How does an antibody grip a largely helical surface where charged, polar and greasy side chains lie side by side? This site, on a GIY-YIG domain-containing protein from Bacteroidota, mixes lysines and glutamates with tyrosines and aliphatic residues. Covering it displaces water, which is costly for any polar group left without a partner.

Target sequence: MAIVYILYSDNLDRYYIGSCLDLEQRIQQHILNNKGFTARAQDWKIFFKIINLEYQQAQRIEKHIKNMKSKTYLVNLKKYDEITQELIQKYK

Starting antibody Fv: VH: QITLKESGPTLVKPTQTLTLTCTFSGFSLTDSGVVVSWIRQPPGKALEWLASIYSSIGVYYNPSLKSRLTVTKDTSKNQVVLTMTNMDPVDTATYYCARTEADGFAYWGQGTLVTVSS VL: DIQMTQSPSSLSTSVGDRVTITCRASQDGPIVVAWYQQKPGKAPKLLIYDNKKLQSGVASRFSGSGSGTDFTFTISSLQPEDVATYFCQQADMIGSTFGQGTKLEIK

Modelled complex:
């Protein structure tokens, strides 16, 4: 089962969106060995997650969230569960 | 170039249903991340958000007005239609359609004043 | 719904002065704020989004700041063409709300 996750860094005031099969392992990779965007801070924390997804479903939802390019949308995913439920159904 | 324009009646009697059409160009409702919204402004008063259509998700309505509002789309005509039932004199306002860019309403129509009066 | 309380309701000042307008949200939480300019008979114009980001084509004398519940809009040096009403907005997919506006005039 796959997971879509959103990380937030207070230090950068930035969000990172990804998908994975094992969230704990993936977060450790971001903190310890990542030379990309997430290596710019050490205070990444889970802002939001969607669990129990099929592999391709998670990839489609991740792409959708990235394409919205909207902080309002990210904040509202956390605030309103109905948005997540619609995404789960749409990309089933 | 992105443009939006509101059209519909300018005078409506109390209890009647208002139908307004937003016609736009320079983008499509099938484009990724597109949001078209309806906002109104009573004369001399604050803006009030009415509804938004998110192209890839659905339509969301102001909870205080949800029972009176319907938003539909016609993608082939580049139109979004607002229907508001049971109009009352307090609904007299300029009605705008707008498109979101990033986290703000970056593109607005010129607005249309709708007067609700007997 | 989050209420946005804007102050002052009106302001009269001189060309070249620094102008500060504030908005306070009724509830804490992640707040996405935008600021608009509106001239009589015209639609609002977006100036600032995401609390502090300047919209393309907007003069650099306009700025935004703030976090938590307190948000500030600033004009660093007032120009004659800045006479307008200014609104803050809390951006939300389901509960977007606007401040009541600040009417800015030149003495």
């Amino acid at each position: 089962m796959a997971i879509v996750y959103i990380l937030y860094s207070d230090n950068l005031d930035r969000y990172y969106i990804g998908s994975c099969l094992d969230l704990e392992q993936r977060i450790q990779q971001h903190i310890l060995n990542n030379k990309g965007f997430t290596a710019r801070a050490q205070d990444w924390k889970i802002f939001f997650k969607i669990i129990n997804l099929e592999y391709q479903q998670a990839q489609r939802i991740e792409k959708h969230i990235k394409n919205m390019k909207s902080k309002t949308y990210l904040v509202n995913l956390k605030k309103y569960d109905e948005i997540t439920q619609e995404l789960i159904q749409k990309y089933k | 170039q992105i443009t939006l324009k509101e059209s519909g009646p300018t005078l409506v009697k109390p209890t009647q249903t208002l139908t307004l059409t937003c016609t736009f160009s320079g983008f499509s409702l099938t484009d990724s991340g597109v949001v078209v919204s309806w906002i109104r402004q009573p004369p001399g008063k604050a803006l009030e958000w009415l509804a938004s259509i998110y192209s890839s998700i659905g339509v969301y309505y102001n909870p205080s007005l949800k029972s009176r509002l319907t938003v539909t789309k016609d993608t082939s005509k580049n139109q979004v239609v607002l229907t508001m039932t049971n109009m009352d004199p307090v609904d007299t306002a300029t009605y705008y359609c707008a498109r979101t860019e990033a986290d703000g309403f970056a593109y607005w129509g010129q607005g249309t004043l709708v007067t609700v009066s007997s | 719904d989050i209420q946005m309380t804007q102050s002052p309701s009106s302001l009269s000042t001189s060309v070249g002065d620094r102008v500060t307008i504030t908005c306070r949200a009724s509830q804490d939480g992640p707040i996405v704020v935008a600021w608009y300019q509106q001239k009589p008979g015209k639609a609002p114009k977006l100036l600032i989004y995401d609390n502090k980001k300047l919209q393309s084509g907007v003069a650099s004398r306009f700025s935004g700041s703030g976090s938590g519940t307190d948000f500030t809009f600033t004009i660093s040096s007032l120009q004659p063409e800045d006479v307008a009403t200014y609104f803050c907005q809390q951006a939300d997919m389901i509960g977007s709300t606007f401040g009541q506006g600040t009417k800015l005039e030149i003495k």

The structures and binding effects described here are computed estimates, with no experiment behind them. Numbering runs sequentially along each chain. Antibody residues are marked VH or VL, and unmarked residues belong to the target. Each step mutates the baseline, the best design so far.

What happens when VH Ile57→Val shortens a side chain in CDR-H2?

Result: Predicted affinity holds about level, and the baseline keeps isoleucine. Isoleucine rests against the target's His64 and Tyr73, whereas valine reaches only Tyr73. This contact with His64 seems to contribute little.

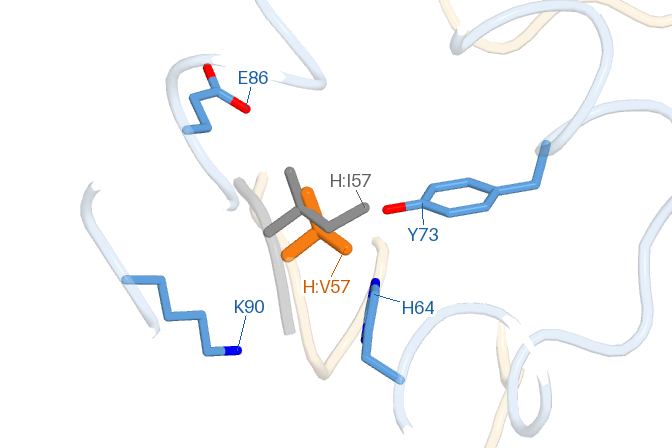
VH Ile57→Val beside His64, Tyr73, Glu86 and Lys90, with the old side chain gray, the new one orange and target residues blue. Each close-up shows one of several predicted models, with close polar atoms joined by dashes; the text counts only contacts that most of the models share.

What comes of two larger aliphatic residues, VL Val33→Leu/Ala91→Leu, in CDR-L1 and CDR-L3?

Result: The pair scores above the baseline and is carried forward. VL position 33 has no lasting target contact either way, and VL position 91 only grazes Thr72 before and after. The contacts do not explain the gain, and neither mutation can be credited alone.

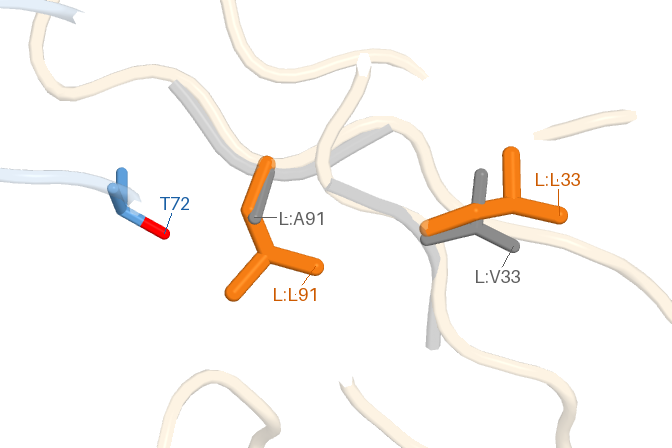
VL Val33→Leu/Ala91→Leu, shown with the target's Thr72.

How does VL Asp92→Leu, trading charge for hydrocarbon in CDR-L3, fare?

Result: Predicted affinity falls sharply. Aspartate forms a salt bridge with Lys79 and both hydrogen-bonds to and lies against Tyr80. With leucine, the antibody cannot be placed reliably on the target, plausibly because a similarly sized but nonpolar group satisfies neither polar partner.

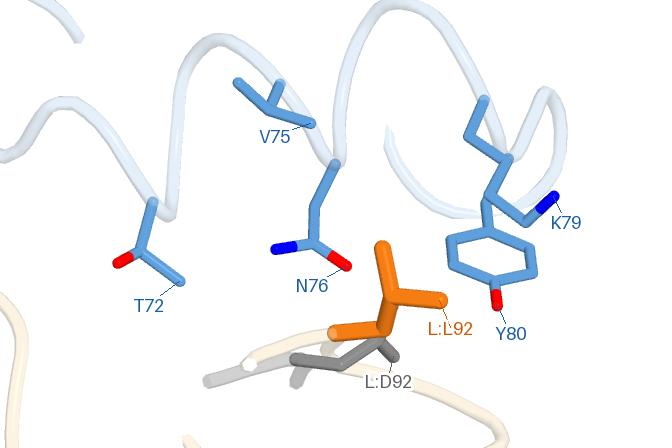
VL Asp92→Leu among Thr72, Val75, Asn76, Lys79 and Tyr80.

And if VL Asp92→Glu keeps the charge but adds a methylene?

Result: This variant scores below the baseline. Glutamate retains the bridge to Lys79 and the hydrogen bond to Tyr80, so no missing bond explains the decline. Perhaps the longer chain pays in strain or flexibility to reach the same partners.

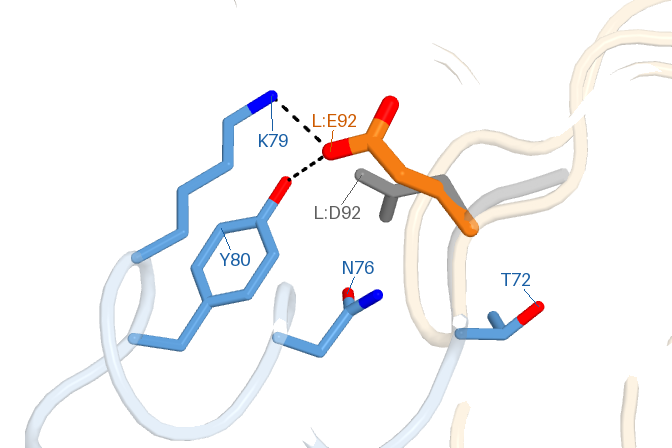
VL Asp92→Glu with Thr72, Asn76, Lys79 and Tyr80.

What does an acid in CDR-H2, VH Ser56→Glu, do?

Result: Predicted affinity rises, and glutamate joins the baseline. Both residues hydrogen-bond to Lys90 through their backbone, while nearby VH Tyr60 regains a contact with Ile83 seen in the starting design. Negative charge near the lysine may help, although no salt bridge appears.

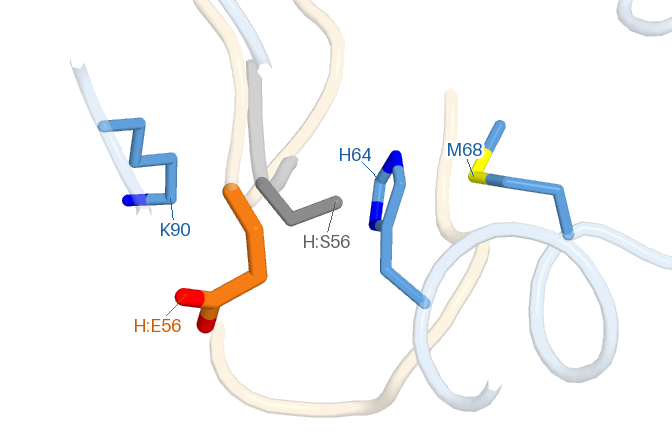
VH Ser56→Glu near His64, Met68 and Lys90.

What follows from VH Ser32→Thr/VL Asp92→Phe, adding a methyl to CDR-H1 and a ring to CDR-L3?

Result: The design scores far below the baseline. The serine lies against Asn67 and the aspartate holds Lys79 and Tyr80, but the variant has no trustworthy bound arrangement. The earlier leucine substitution casts suspicion on phenylalanine, though this step cannot separate the mutations.

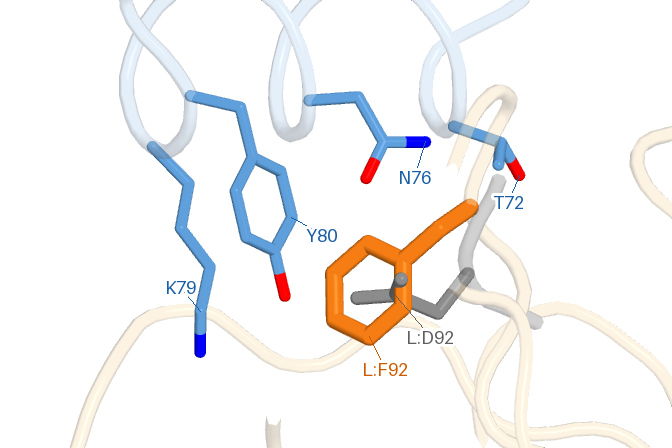
VL Asp92→Phe beside Thr72, Asn76, Lys79 and Tyr80.

How does the target respond to VH Asp103→Gln/VL Pro30→Tyr, in CDR-H3 and CDR-L1?

Result: Predicted affinity falls steeply. VH Asp103 hydrogen-bonds to Ser70 and Thr72 and to the backbone of Lys71 and Thr72, whereas glutamine merely brushes Ser70 and Thr72. The tyrosine keeps proline's contact with Val75, adds Phe47 and Lys78, and hydrogen-bonds to that lysine. Losing the aspartate's network probably outweighs these additions.

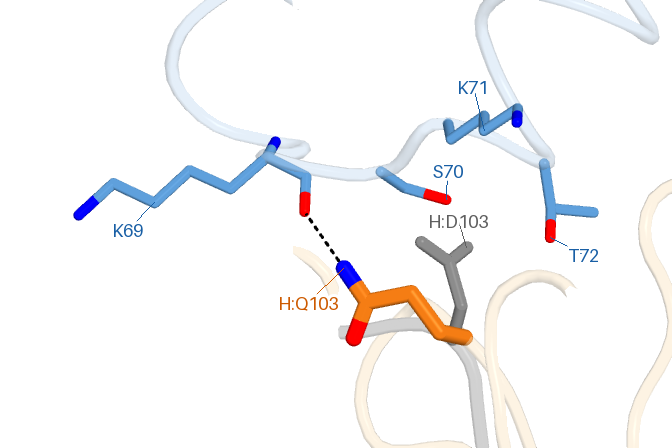
VH Asp103→Gln alongside Lys69, Ser70, Lys71 and Thr72.

What if VH Ala102→Asp/VL Asp92→Tyr adds an acid to CDR-H3 and removes one from CDR-L3?

Result: The combination scores far below the baseline. Alanine only skims Lys69 and Ser70, while VL Asp92 has definite partners in Lys79 and Tyr80. The new complex is too uncertain for its contacts to be read, and either mutation could contribute.

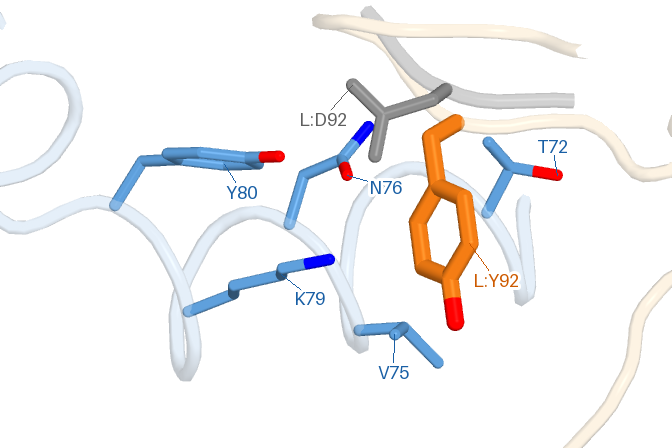
VL Asp92→Tyr amid Thr72, Val75, Asn76, Lys79 and Tyr80.

What is the effect of VL Met93→Tyr, a ring for a flexible chain in CDR-L3?

Result: A large fall in predicted affinity. Methionine nestles among Tyr73, Asn76 and Ile83. Tyrosine preserves the backbone hydrogen bond to Asn76 but leans on Thr72 instead, suggesting that the ring does not fit the same space. Elsewhere VH Tyr54 picks up Tyr73, VH Ile57 picks up Glu86, and VH Ser32 loses Asn67.

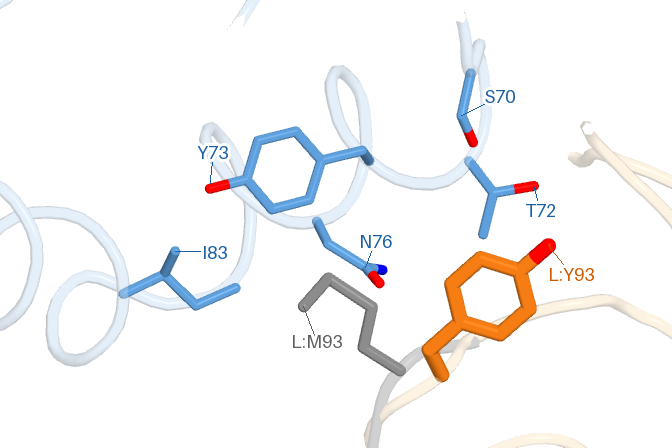
VL Met93→Tyr with Ser70, Thr72, Tyr73, Asn76 and Ile83.

How does VL Asp92→Leu behave now that the baseline carries VH Glu56?

Result: Again it scores far below, with no dependable binding geometry. The gain in CDR-H2 apparently cannot compensate for removing the polar partner of Lys79 and Tyr80.

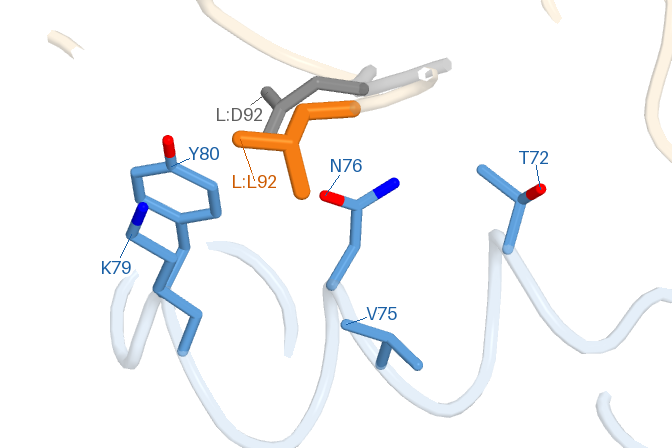
VL Asp92→Leu near Thr72, Val75, Asn76, Lys79 and Tyr80.

What about VL Asp92→Asn, a neutral amide of the same length?

Result: Predicted affinity is essentially unchanged, and aspartate stays. Asparagine gives up the Lys79 salt bridge but keeps the hydrogen bond and packing with Tyr80, while VH Ile57 gains contact with Met68. Set beside glutamate and leucine, this suggests that being short and polar matters more here than being charged.

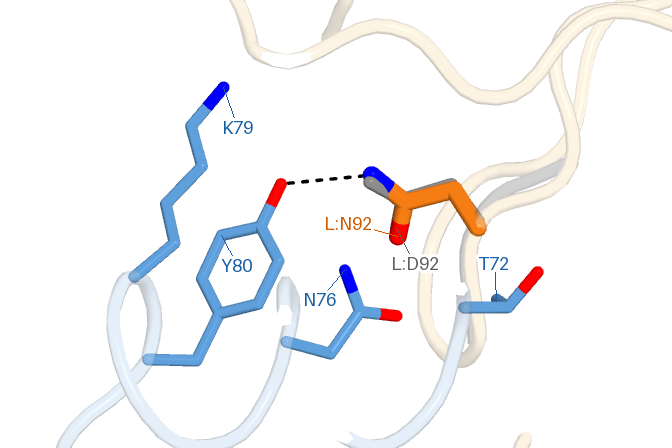
VL Asp92→Asn beside Thr72, Asn76, Lys79 and Tyr80.

Where does VH Asp103→Gln/VL Gly95→Phe, altering both CDR3 loops, leave the design?

Result: It scores far below the baseline. The aspartate bonds to the stretch from Ser70 to Thr72, and the glycine scarcely meets Tyr80. The variant's placement is unreliable. Glutamine has now featured in two large losses, which implicates it without isolating it.

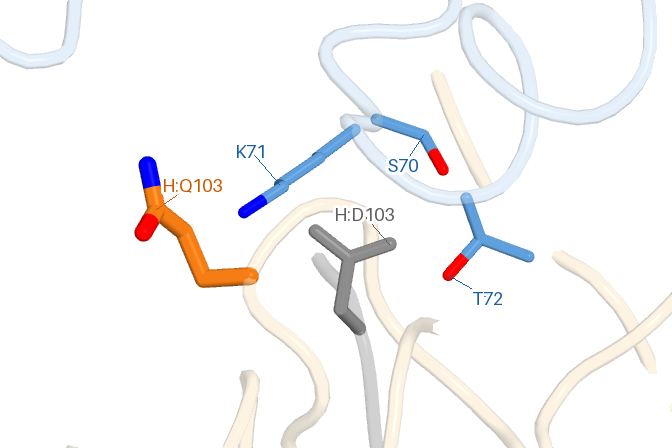
VH Asp103→Gln with Ser70, Lys71 and Thr72.

What happens when VH Gly33→Arg/VL Met93→Gly adds a side chain to CDR-H1 and takes one from CDR-L3?

Result: Predicted affinity falls a long way, and no convincing complex emerges. In the baseline, VH Gly33 lightly touches Asn67 and Met68. Arginine might crowd them, the missing methionine might leave a gap by Tyr73 and Ile83, or both.

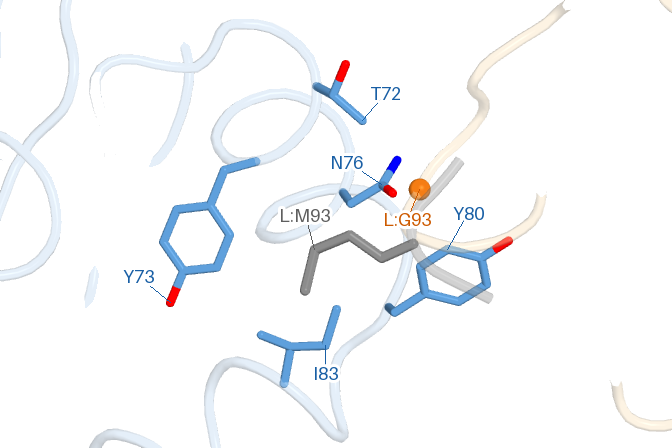
VL Met93→Gly laid onto the earlier design's pose, with Thr72, Tyr73, Asn76, Tyr80 and Ile83.

How does a positive charge in CDR-L3, VL Ile94→Lys, fare?

Result: The variant scores above the baseline and replaces it. Isoleucine sits against Tyr80 and Glu82. Lysine keeps both contacts, reaches Ile83 and forms a salt bridge with Glu82. It seems to suit this mixed patch by offering hydrocarbon along its length and charge at its tip. A bridge also appears between VL Lys52 and the target's Asp13.

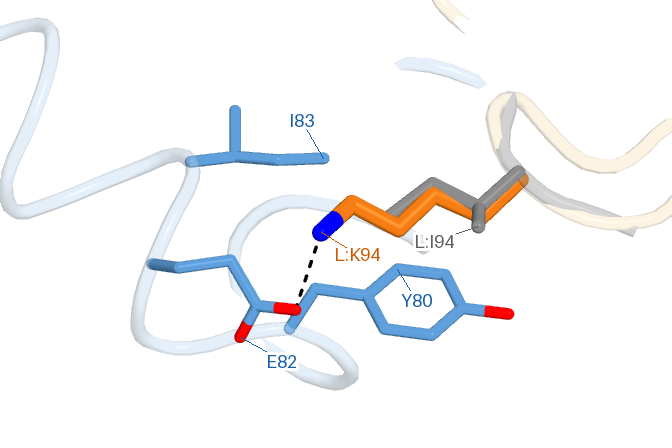
VL Ile94→Lys next to Tyr80, Glu82 and Ile83.

What does the neighboring mutation VL Gly95→Asn do?

Result: It scores about level, so glycine remains. Neither residue makes a persistent contact with the target in this background, which fits the lack of effect.

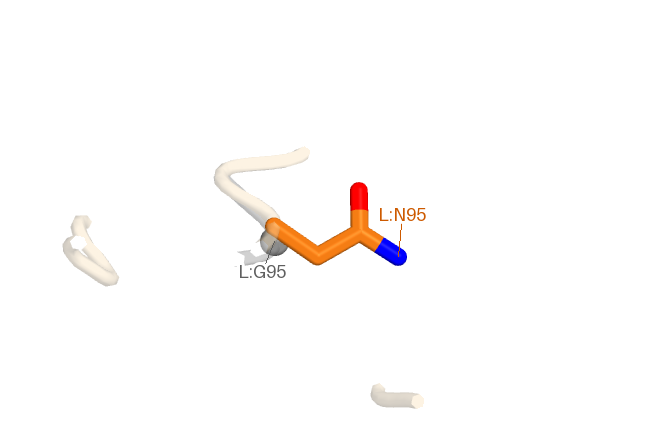
VL Gly95→Asn, with no target residue near enough to draw.

What comes of VL Asp92→Glu/Met93→Leu, which keeps each residue's chemical class?

Result: Predicted affinity falls heavily. Glutamate still engages Lys79 and Tyr80, and leucine holds Tyr73 and Asn76 but misses Ile83. VH Tyr60 loses Ile83 and its hydrogen bond to Glu86, and VL Lys52 loses Asp13, although VH Gly33 gains a backbone bond with Asn67. Glutamate alone is unfavorable on an earlier baseline, and leucine's shorter reach may add to the cost.

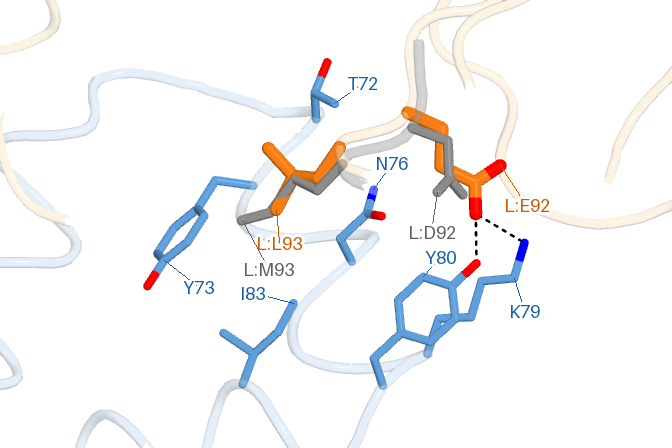
VL Asp92→Glu/Met93→Leu among Thr72, Tyr73, Asn76, Lys79, Tyr80 and Ile83.

And VL Asp92→Ile/Met93→His, which makes the first position nonpolar and the second polar?

Result: This pair scores far below the baseline, and its bound structure is uncertain. Isoleucine cannot reproduce the polar bonds to Lys79 and Tyr80, and histidine may fit poorly where methionine meets Tyr73, Asn76 and Ile83.

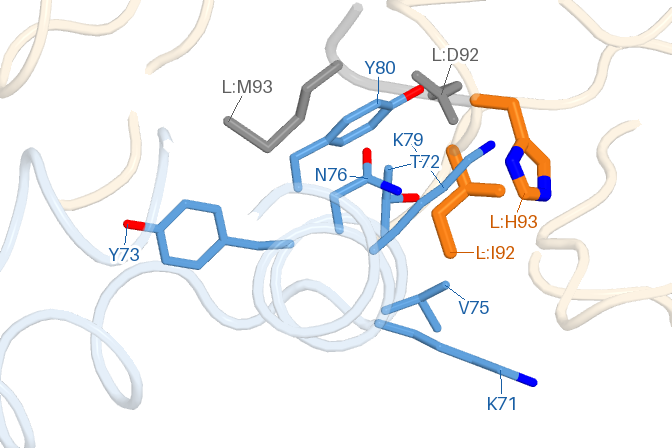
VL Asp92→Ile/Met93→His laid onto the earlier design's pose, with Lys71, Thr72, Tyr73, Val75, Asn76, Lys79 and Tyr80.

The best design of the series carries VH Ser56→Glu and VL Val33→Leu/Ala91→Leu/Ile94→Lys, and it scores far above the start. In its confidently modeled interface, VH Glu56 also touches and hydrogen-bonds to His64, and VL Leu91 rests against Thr72.

Final sequence: VH: QITLKESGPTLVKPTQTLTLTCTFSGFSLTDSGVVVSWIRQPPGKALEWLASIYSEIGVYYNPSLKSRLTVTKDTSKNQVVLTMTNMDPVDTATYYCARTEADGFAYWGQGTLVTVSS VL: DIQMTQSPSSLSTSVGDRVTITCRASQDGPIVLAWYQQKPGKAPKLLIYDNKKLQSGVASRFSGSGSGTDFTFTISSLQPEDVATYFCQQLDMKGSTFGQGTKLEIK

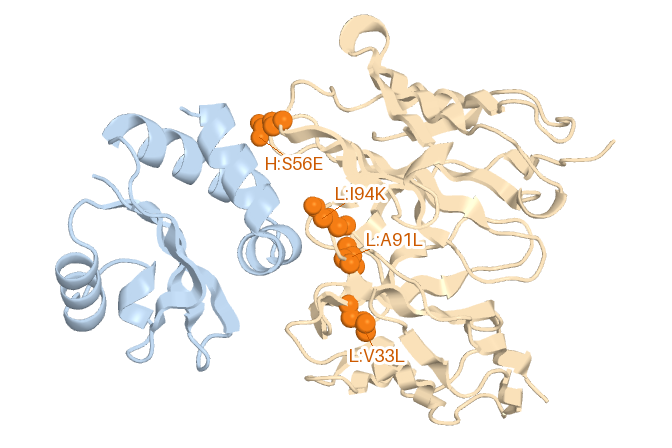
The whole final complex, with the target pale blue, the antibody pale orange and side chains that differ from the start as orange spheres.

What, then, does this target want? In CDR-L3, the predictions favor a short polar residue, aspartate or asparagine, at VL 92 facing Tyr80; flexible methionine at VL 93 spanning Tyr73, Asn76 and Ile83; and lysine at VL 94 pairing with Glu82. They favor keeping VH Asp103 against Ser70 through Thr72, though that evidence comes from paired mutations, as does the case for leucines at VL 33 and 91. Glutamate is preferred to serine at VH 56, while VH 57 tolerates valine and VL 95 asparagine.

The predictions argue against nonpolar or longer residues at VL 92, against a ring at VL 93, and probably against shortening that methionine or lengthening VH Asp103. On this surface, matching a side chain's reach appears to count as much as matching its chemical class.